# An antibody Fv on the helical face of YfcL

The surface covered by this antibody Fv was a largely helical face of YfcL, a protein from Alteromonadaceae. Two tyrosines lay there among small and aliphatic side chains, along with several acidic residues and an arginine. All structures and changes in binding described here came from computation, and none was measured.

Target sequence: MCESVNSDVAKQKFDDFVDATQAYLDGVVVYGNDQELFIASYLTGHFSLVGSNALGLDDYSLAALNRYMLESLEKAYANNEVQGQDQVQVSALWQRLFVEADVLA

Starting Fv: VH: QVQLVQSGAEVKKPGSSVKVSCKASGGIFPNSFIGWVRQAPGQGLEWMGVINLPFETTDYPQRFQGRVTITADESTATAYMELRSLRSDDTAVYYCARISQNRRLGKLSVYWGQGTLVTVSS VL: DIQMTQSPSSLSASVGDRVTITCRASDMIGNSLNWYQHKPGEAPKLLIYSASTLETGVPSRFSGSGSGTDFTLTINNLQPEDFATYYCQQDNGPPSSFGGGTKVEIK

The two are predicted to dock like this:
């Protein structure tokens, strides 16, 4: 009973964060400049994959989501998928978006 | 649900500037876009510009480029629109709006401030 | 910047009428077109987004159509609360812009 209620709350927080984050990233298509669109689109690819994997594992921890995101980005940076300056911007954007996760909780 | 509360009405002289504030309720500024729109008496709605909060970048239509500055202060959860070199035809109600657009879900949400009347007269 | 040409600028209608408002973009905007209702003393109210999608709580007598450059808002069975000014807005990349508005007045 108590674990079921806590699981529902955790799932709701996870879903709320994912929805809010997707809504912001999609908005960059409309209101962002070319560099912002590139950074946001790159992050969206990682976020979609990581979010899908979390759902497949029934892991609704926002802390775990953040770890998976950081691991995913670090792996991509190690493979030189984006330039170093772009890496900084992608990481900064993720950190800025994830701060909202704590606030939404 | 974020509500936006704007600063009160202002009366300004031509040539001066005005800075209208737009505060997110609850003291928390969501990651989103904050747009500004005005309506002069007897005129239509006019887009003034937008700030991208996470990037802290702005975009303005050509007619306002150089006269408008949109900023945000995350510590106070407040966005600002400053319009300089005021003229009598800048008399209008000024609105801020939080814009949330989820193209994947096909949903647009817009949350408006209550409006701020700025009157420019000699 | 993309300009939006809206017509008519005003129209007179009676309760129960069907009214049609058009909007033309100066460049291709796909379906990135929103419709707003605006009444004096109130903030604008979103009616339709993505050219044809009704916002939650908006009566089904409102409908939107079009794509590319030509768009239409239709109000069927006009009600007393529908007397207002209507605006199209494009959001196909910055900056956004509004049409000039259509004032719908009681006949």
């Amino acid at each position: 009973m108590c674990e079921s209620v806590n699981s529902d709350v955790a799932k709701q927080k996870f879903d709320d964060f994912v929805d809010a984050t997707q809504a912001y990233l999609d908005g960059v298509v409309v209101y962002g400049n070319d560099q912002e669109l590139f950074i946001a689109s790159y992050l969206t690819g990682h976020f979609s994959l990581v979010g899908s994997n979390a759902l497949g594992l029934d892991d609704y921890s926002l802390a775990a989501l953040n770890r998976y995101m950081l691991e995913s980005l670090e792996k991509a940076y190690a493979n030189n998928e984006v330039q170093g300056q772009d890496q900084v911007q992608v990481s900064a954007l993720w950190q800025r978006l994830f701060v909202e996760a704590d606030v939404l909780a | 649900q974020v509500q936006l509360v704007q600063s009160g009405a202002e009366v300004k002289k031509p040539g001066s500037s005005v800075k209208v504030s737009c505060k997110a309720s609850g003291g928390i500024f969501p990651n989103s876009f904050i747009g500004w729109v005005r309506q002069a008496p007897g005129q239509g709605l006019e887009w003034m510009g937008v700030i991208n909060l996470p990037f802290e970048t702005t975009d303005y239509p050509q007619r306002f480029q150089g006269r408008v500055t949109i900023t945000a202060d995350e510590s106070t959860a407040t966005a600002y629109m400053e319009l300089r070199s005021l003229r009598s035809d800048d008399t209008a109600v000024y609105y801020c709006a939080r814009i949330s657009q989820n193209r994947r879900l096909g949903k647009l949400s817009v949350y408006w401030g209550q409006g701020t009347l700025v009157t420019v007269s000699s | 910047d993309i300009q939006m040409t809206q017509s008519p600028s005003s129209l007179s209608a009676s309760v129960g009428d069907r009214v049609t408002i058009t909007c033309r973009a100066s460049d291709m905007i796909g379906n990135s077109l929103n419709w707003y209702q605006h009444k004096p003393g109130e903030a604008p109210k979103l009616l339709i987004y993505s050219a044809s999608t009704l916002e939650t709580g908006v009566p089904s007598r409102f409908s939107g159509s079009g794509s590319g450059t030509d768009f239409t808002l239709t109000i069927n069975n006009l009600q007393p609360e529908d007397f207002a000014t209507y605006y199209c807005q494009q959001d196909n990349g910055p900056p956004s812009s509004f049409g000039g508005g259509t004032k719908v007045e009681i006949k």

Binder residues carry the prefix VH or VL and are numbered sequentially along each chain, not by an antibody scheme. Residues without a prefix belong to YfcL.

In the starting model, VH F33 lay across Y24, G27, V28 and Y31. CDR-H2 made hydrogen bonds to Y24, E36 and R96, CDR-H3 ran beside A23 and D26, and CDR-L3 met V30 and Y31. Each variant was made from, and compared with, the best design so far, called the parent.

## The surface around Y24 and E36

With VH P54A/N102R, predicted affinity decreased sharply. VH A54 still touched Y24 but lacked the proline's backbone hydrogen bond to R96, while VH R102 rested on A23 as the asparagine had. Farther away, VH N31 lost its hydrogen bonds to E100. The effects of the two mutations could not be separated.

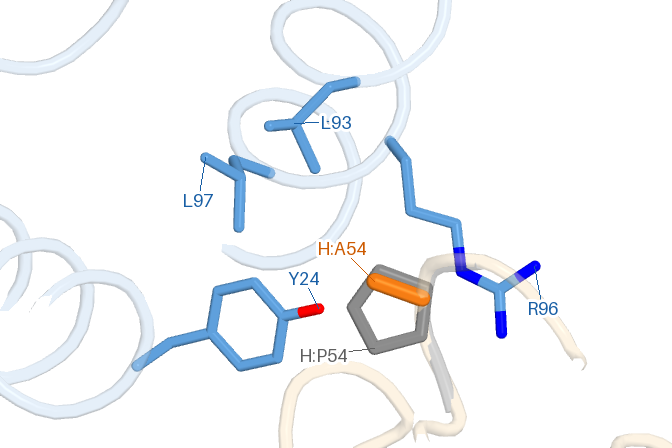
VH P54A beside Y24, L93, R96 and L97, with the old side chain in gray, the new one in orange and target residues in blue. Only one of the repeated predictions is pictured each time, with dashes for its possible hydrogen bonds; some don't hold up in repeat predictions, and the text doesn't count them.

VH T57I/VL D91S was a far poorer predicted binder. In the parent, VH T57 had hydrogen-bonded to E36 and VL D91 had leaned on V30. Isoleucine has no hydroxyl to offer a carboxylate, which may have mattered, but the variant could not be placed reliably on the target.

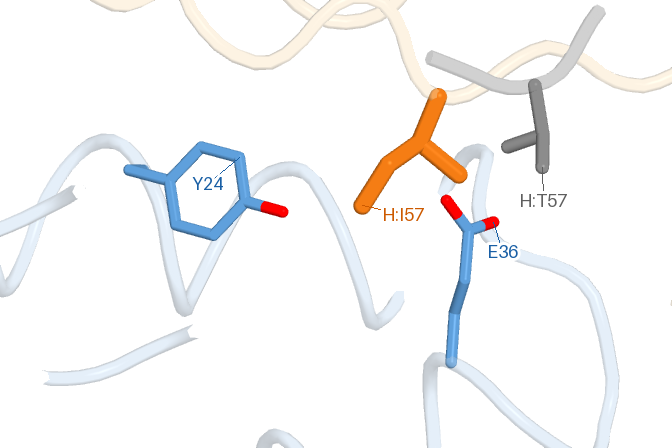
VH T57I with target Y24 and E36.

## CDR-H1 and the stretch from R96 to E100

The modelled interface improved with VH P30I/E56R, which became the parent. Where proline had only grazed E100, VH I30 lay against V99 and E100 and made a backbone hydrogen bond to the latter. VH I28 also gained contact with A20, E100 and L104, although VH N31 lost a hydrogen bond to E100.

VH R56 exchanged a salt bridge to R96 for contact between like charges. That looked unfavorable, so the gain plausibly came from the closer fit of CDR-H1, though neither mutation was tried alone.

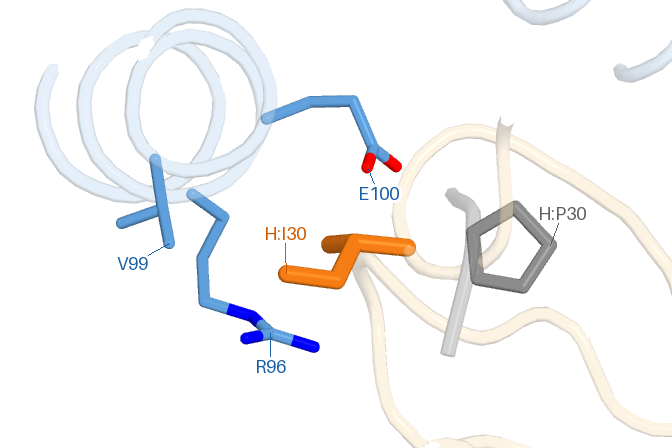
VH P30I near target R96, V99 and E100.

VH I30N/S32P had a strongly negative predicted effect. VH N30 gave up the contacts with V99 and E100 and merely brushed L104, and VH I28 lost its recent gains. VH P32 sat more firmly on Y24 than the serine had. A polar replacement for isoleucine, a backbone constrained by proline, or both may have unseated the loop.

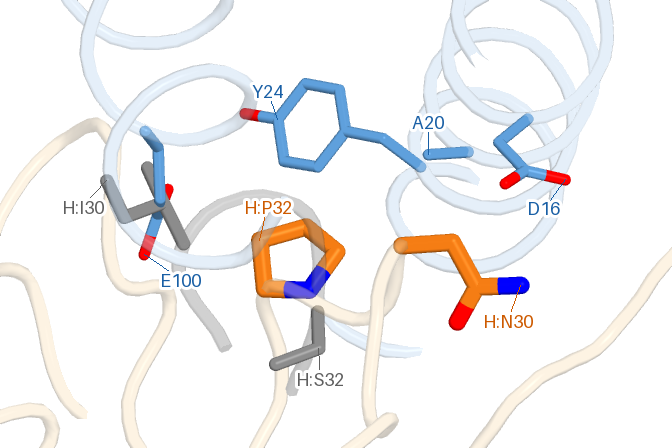
VH I30N/S32P with target D16, A20, Y24 and E100, the parent superimposed on the variant's pose.

## The central helix and its tyrosines

Under VH N52R/L53F, the modelled interface deteriorated severely, and no dependable binding geometry emerged. The small amide of VH N52 had hydrogen-bonded to both Y24 and E36, while VH L53 had bound R96 through its backbone. Arginine could complement E36 in charge, but the two larger side chains may have been too much for this space.

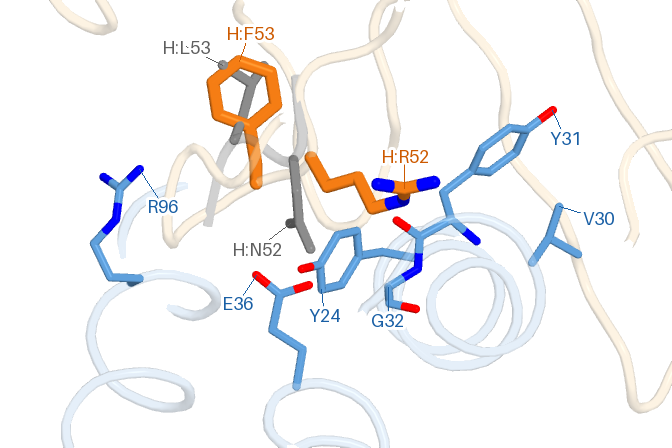
VH N52R/L53F laid onto the parent's pose, with target Y24, V30, Y31, G32, E36 and R96.

Predicted affinity fell steeply for VH F33L/N102S/R104E. VH L33 retained Y24, G27 and V28 but no longer reached Y31, and CDR-H1 lost backbone hydrogen bonds to E100. The two CDR-H3 positions went from glancing contact with D26 to no lasting contact. Loss of the ring spanning both tyrosines was one likely cost, and added negative charge near an acidic surface was another.

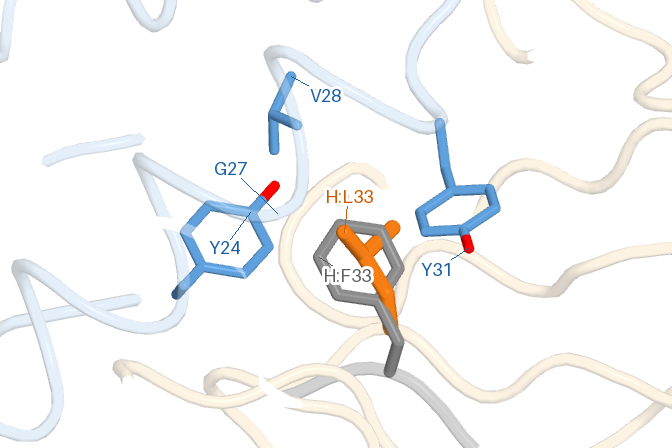
VH F33L against target Y24, G27, V28 and Y31.

VH L53Y/N102Y was a poorer predicted binder. VH Y102 gained contact with A23, but VH Y53 lost the backbone hydrogen bond to R96. A salt bridge from framework VH E74 to R96 also disappeared, and VH N31 traded a hydrogen bond to T21 for one to E100. The looser hold on R96 may have outweighed the added packing.

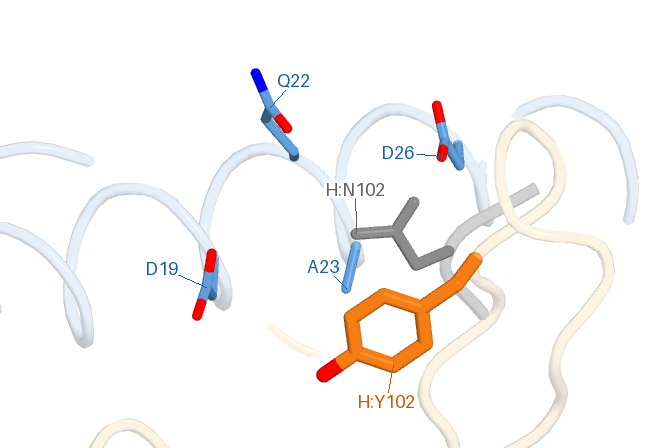
VH N102Y beside target D19, Q22, A23 and D26.

For VH F33A/VL G93W, the predicted effect was large and negative. The complex was too uncertain for new contacts to be read, but the old ones suggested two causes. Alanine removed the ring that had covered the central helix, and tryptophan added bulk where VL G93 had approached V30 closely enough for a hydrogen bond between backbones.

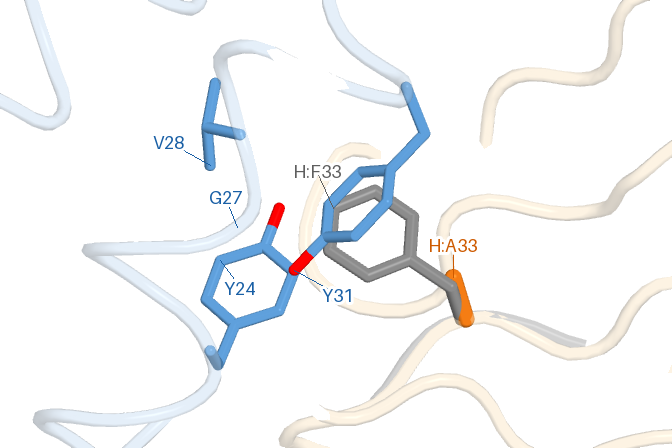
VH F33A with target Y24, G27, V28 and Y31.

VH N52Y/VH L53M/VL P94S greatly decreased predicted affinity and left the Fv without a trustworthy placement. It removed both the amide linking Y24 with E36 and the proline ring that had rested on Y31 and G32. The result again fitted a shortage of room at VH position 52, without isolating that cause.

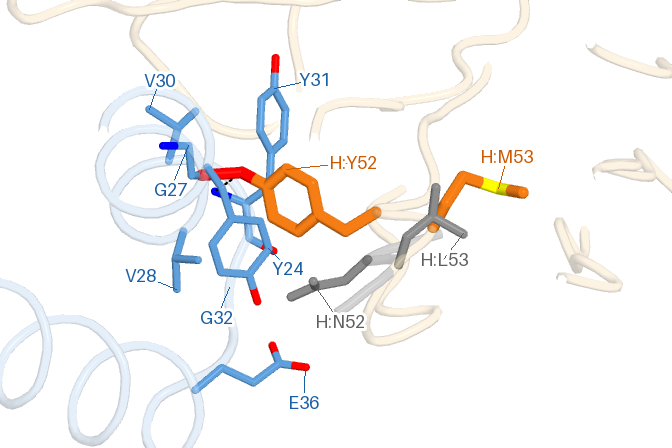
VH N52Y/L53M among target Y24, G27, V28, V30, Y31, G32 and E36.

VH N31K/N52D left predicted affinity essentially unchanged, and the parent was retained. VH K31 kept the asparagine's hydrogen bonds to T21 and the L97 backbone, and extended to F17, A20 and a salt bridge with target D102. VH D52 still bonded to Y24 but set a negative charge beside E36, its former hydrogen-bond partner. CDR-H1 also shed some contacts with V99 and E100. Gains and losses may have cancelled.

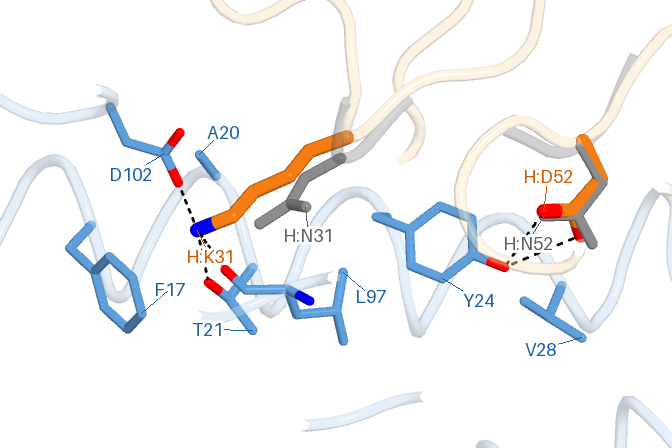
VH N31K/N52D with target F17, A20, T21, Y24, V28, L97 and D102.

## The tip of CDR-H2 between Y24 and L93

VH P54Q/N102S made a much poorer predicted binder. In the parent, VH P54 had fitted against Y24 and L97 and bonded to R96 through its backbone, whereas VH N102 had scarcely met D26. Crowding by glutamine was therefore a reasonable suspect, although no reliable model was available to show it.

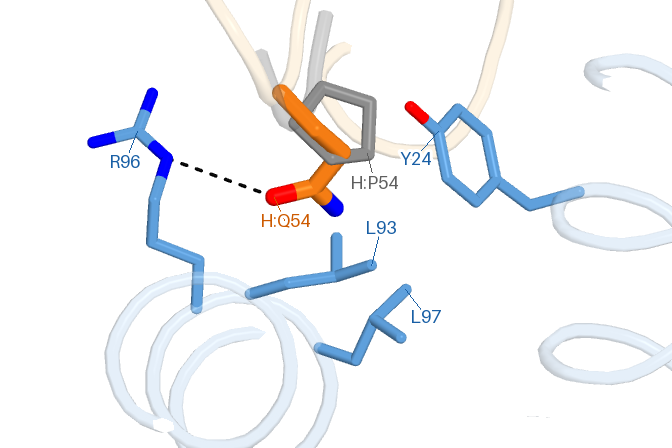
VH P54Q near target Y24, L93, R96 and L97.

Predicted affinity increased with VH P54G/VH R103L/VL D91E, and all three mutations were carried forward. VH G54 surrendered the proline's packing but kept the bond to R96, and the backbone of neighboring VH F55 gained a hydrogen bond to Y24. Glycine may have let the loop settle in a way that alanine and glutamine did not.

VL E91, one methylene longer than the aspartate that had touched V30, hydrogen-bonded to Y31. VH L103 preserved the backbone bond to D26 and the packing against D26 and V29, so those contacts did not require arginine. CDR-H1 lost some contact with E100 and L104, and no single mutation could be credited with the net gain.

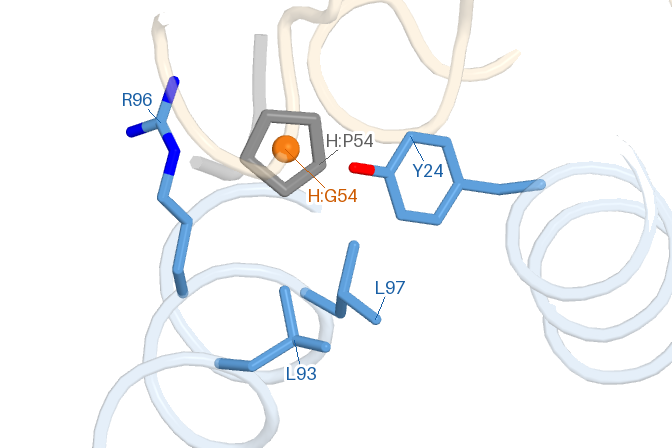
VH P54G beside target Y24, L93, R96 and L97.

With VH F55I/I99L, the modelled interface deteriorated markedly. VH F55 had contacted V28, E36, I39 and L93, but isoleucine reached only E36 and L93 and lost the backbone bond to Y24. VH L99 still met Y31, although VH W47 no longer did. The shorter, branched side chain at VH position 55 probably underfilled a mostly nonpolar site.

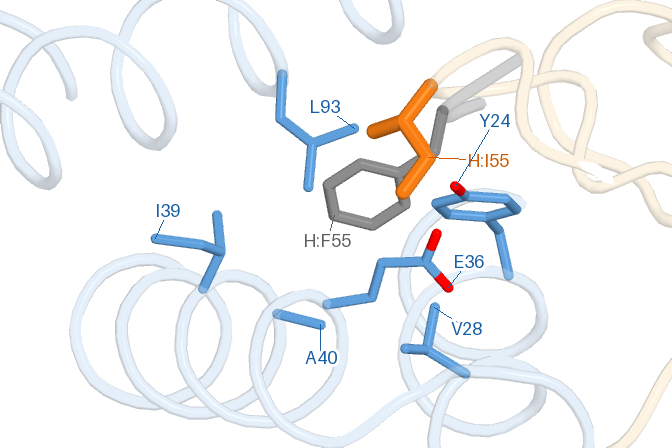
VH F55I among target Y24, V28, E36, I39, A40 and L93.

## The edge near A20 and T21

The predicted effect of VH N31K/N102R was positive, and this variant became the parent. VH K31 kept the hydrogen bond to T21 and added packing against A20 and Y24, a bond to the L97 backbone and a salt bridge to target D102. VH R102, replacing an asparagine that had hardly reached the target, lay along Q22 and A23 and paired with D19. VH N52 also regained its bond to E36.

Both long, basic side chains thus found acidic partners. Each had appeared earlier in a variant that brought no gain, which suggested that their value depended on the accompanying mutations or on the parent.

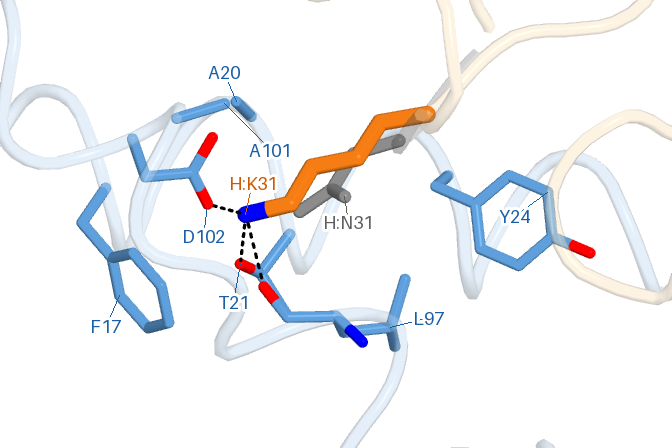
VH N31K with target F17, A20, T21, Y24, L97, A101 and D102.

VH K31Y/Q101K/R102H decreased predicted affinity. VH Y31 reproduced the lysine's packing and hydrogen bonds but not its salt bridge, and VH H102 only skimmed D19 and A23. VH K101 made firmer contact with V30 than the glutamine had, and VH R104 took up a salt bridge to D19. These additions apparently did not repay the two lost ion pairs.

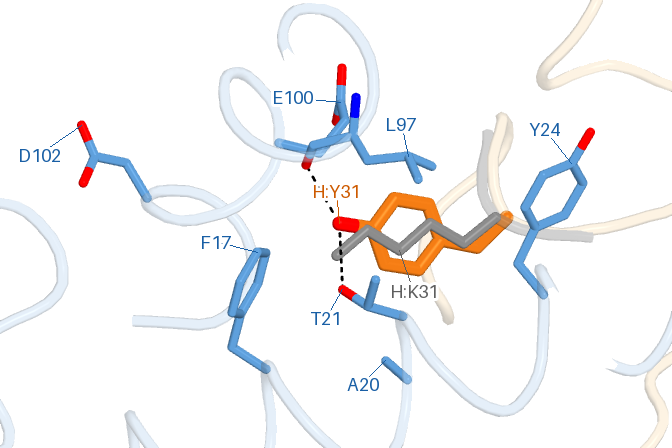
VH K31Y beside target F17, A20, T21, Y24, L97, E100 and D102.

## The interface as a whole

The best design carried VH P30I/N31K/P54G/E56R/N102R/R103L and VL D91E. It was a far better predicted binder than the starting Fv, and its interface was modelled with confidence.

Final Fv: VH: QVQLVQSGAEVKKPGSSVKVSCKASGGIFIKSFIGWVRQAPGQGLEWMGVINLGFRTTDYPQRFQGRVTITADESTATAYMELRSLRSDDTAVYYCARISQRLRLGKLSVYWGQGTLVTVSS VL: DIQMTQSPSSLSASVGDRVTITCRASDMIGNSLNWYQHKPGEAPKLLIYSASTLETGVPSRFSGSGSGTDFTLTINNLQPEDFATYYCQQENGPPSSFGGGTKVEIK

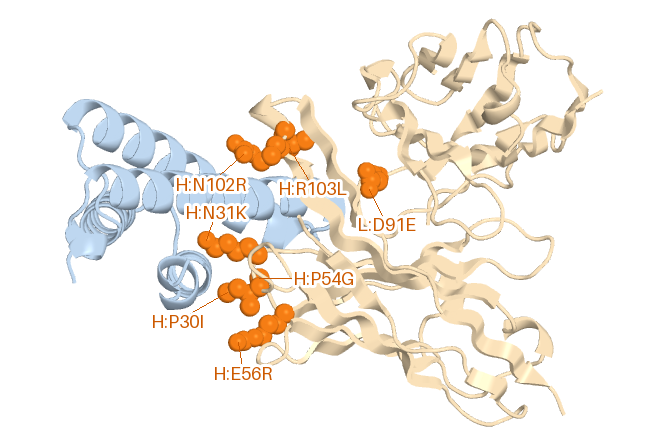
The final complex, with YfcL in pale blue, the Fv in pale orange and side chains that differ from the start as orange spheres.

Because mutations always came in groups, the preferences of single positions remained inferences. At the center, the predictions favored aromatic rings: VH F33 spanning Y24 and Y31, and VH F55 against V28, I39 and L93. Small, neutral hydrogen-bonding residues, VH N52 and VH T57, suited E36, while VH G54 and VL G93 allowed close backbone contacts. Around this core, the favored residues were aliphatic VH I30 against V99, VL E91 bonding to Y31, and basic VH K31 and VH R102 reaching target D102 and D19.

The predictions disfavored variants that shrank either phenylalanine, added bulk at VH positions 52 to 54 or VL position 93, removed the hydroxyl facing E36, or gave up the long, basic side chains at the acidic edge.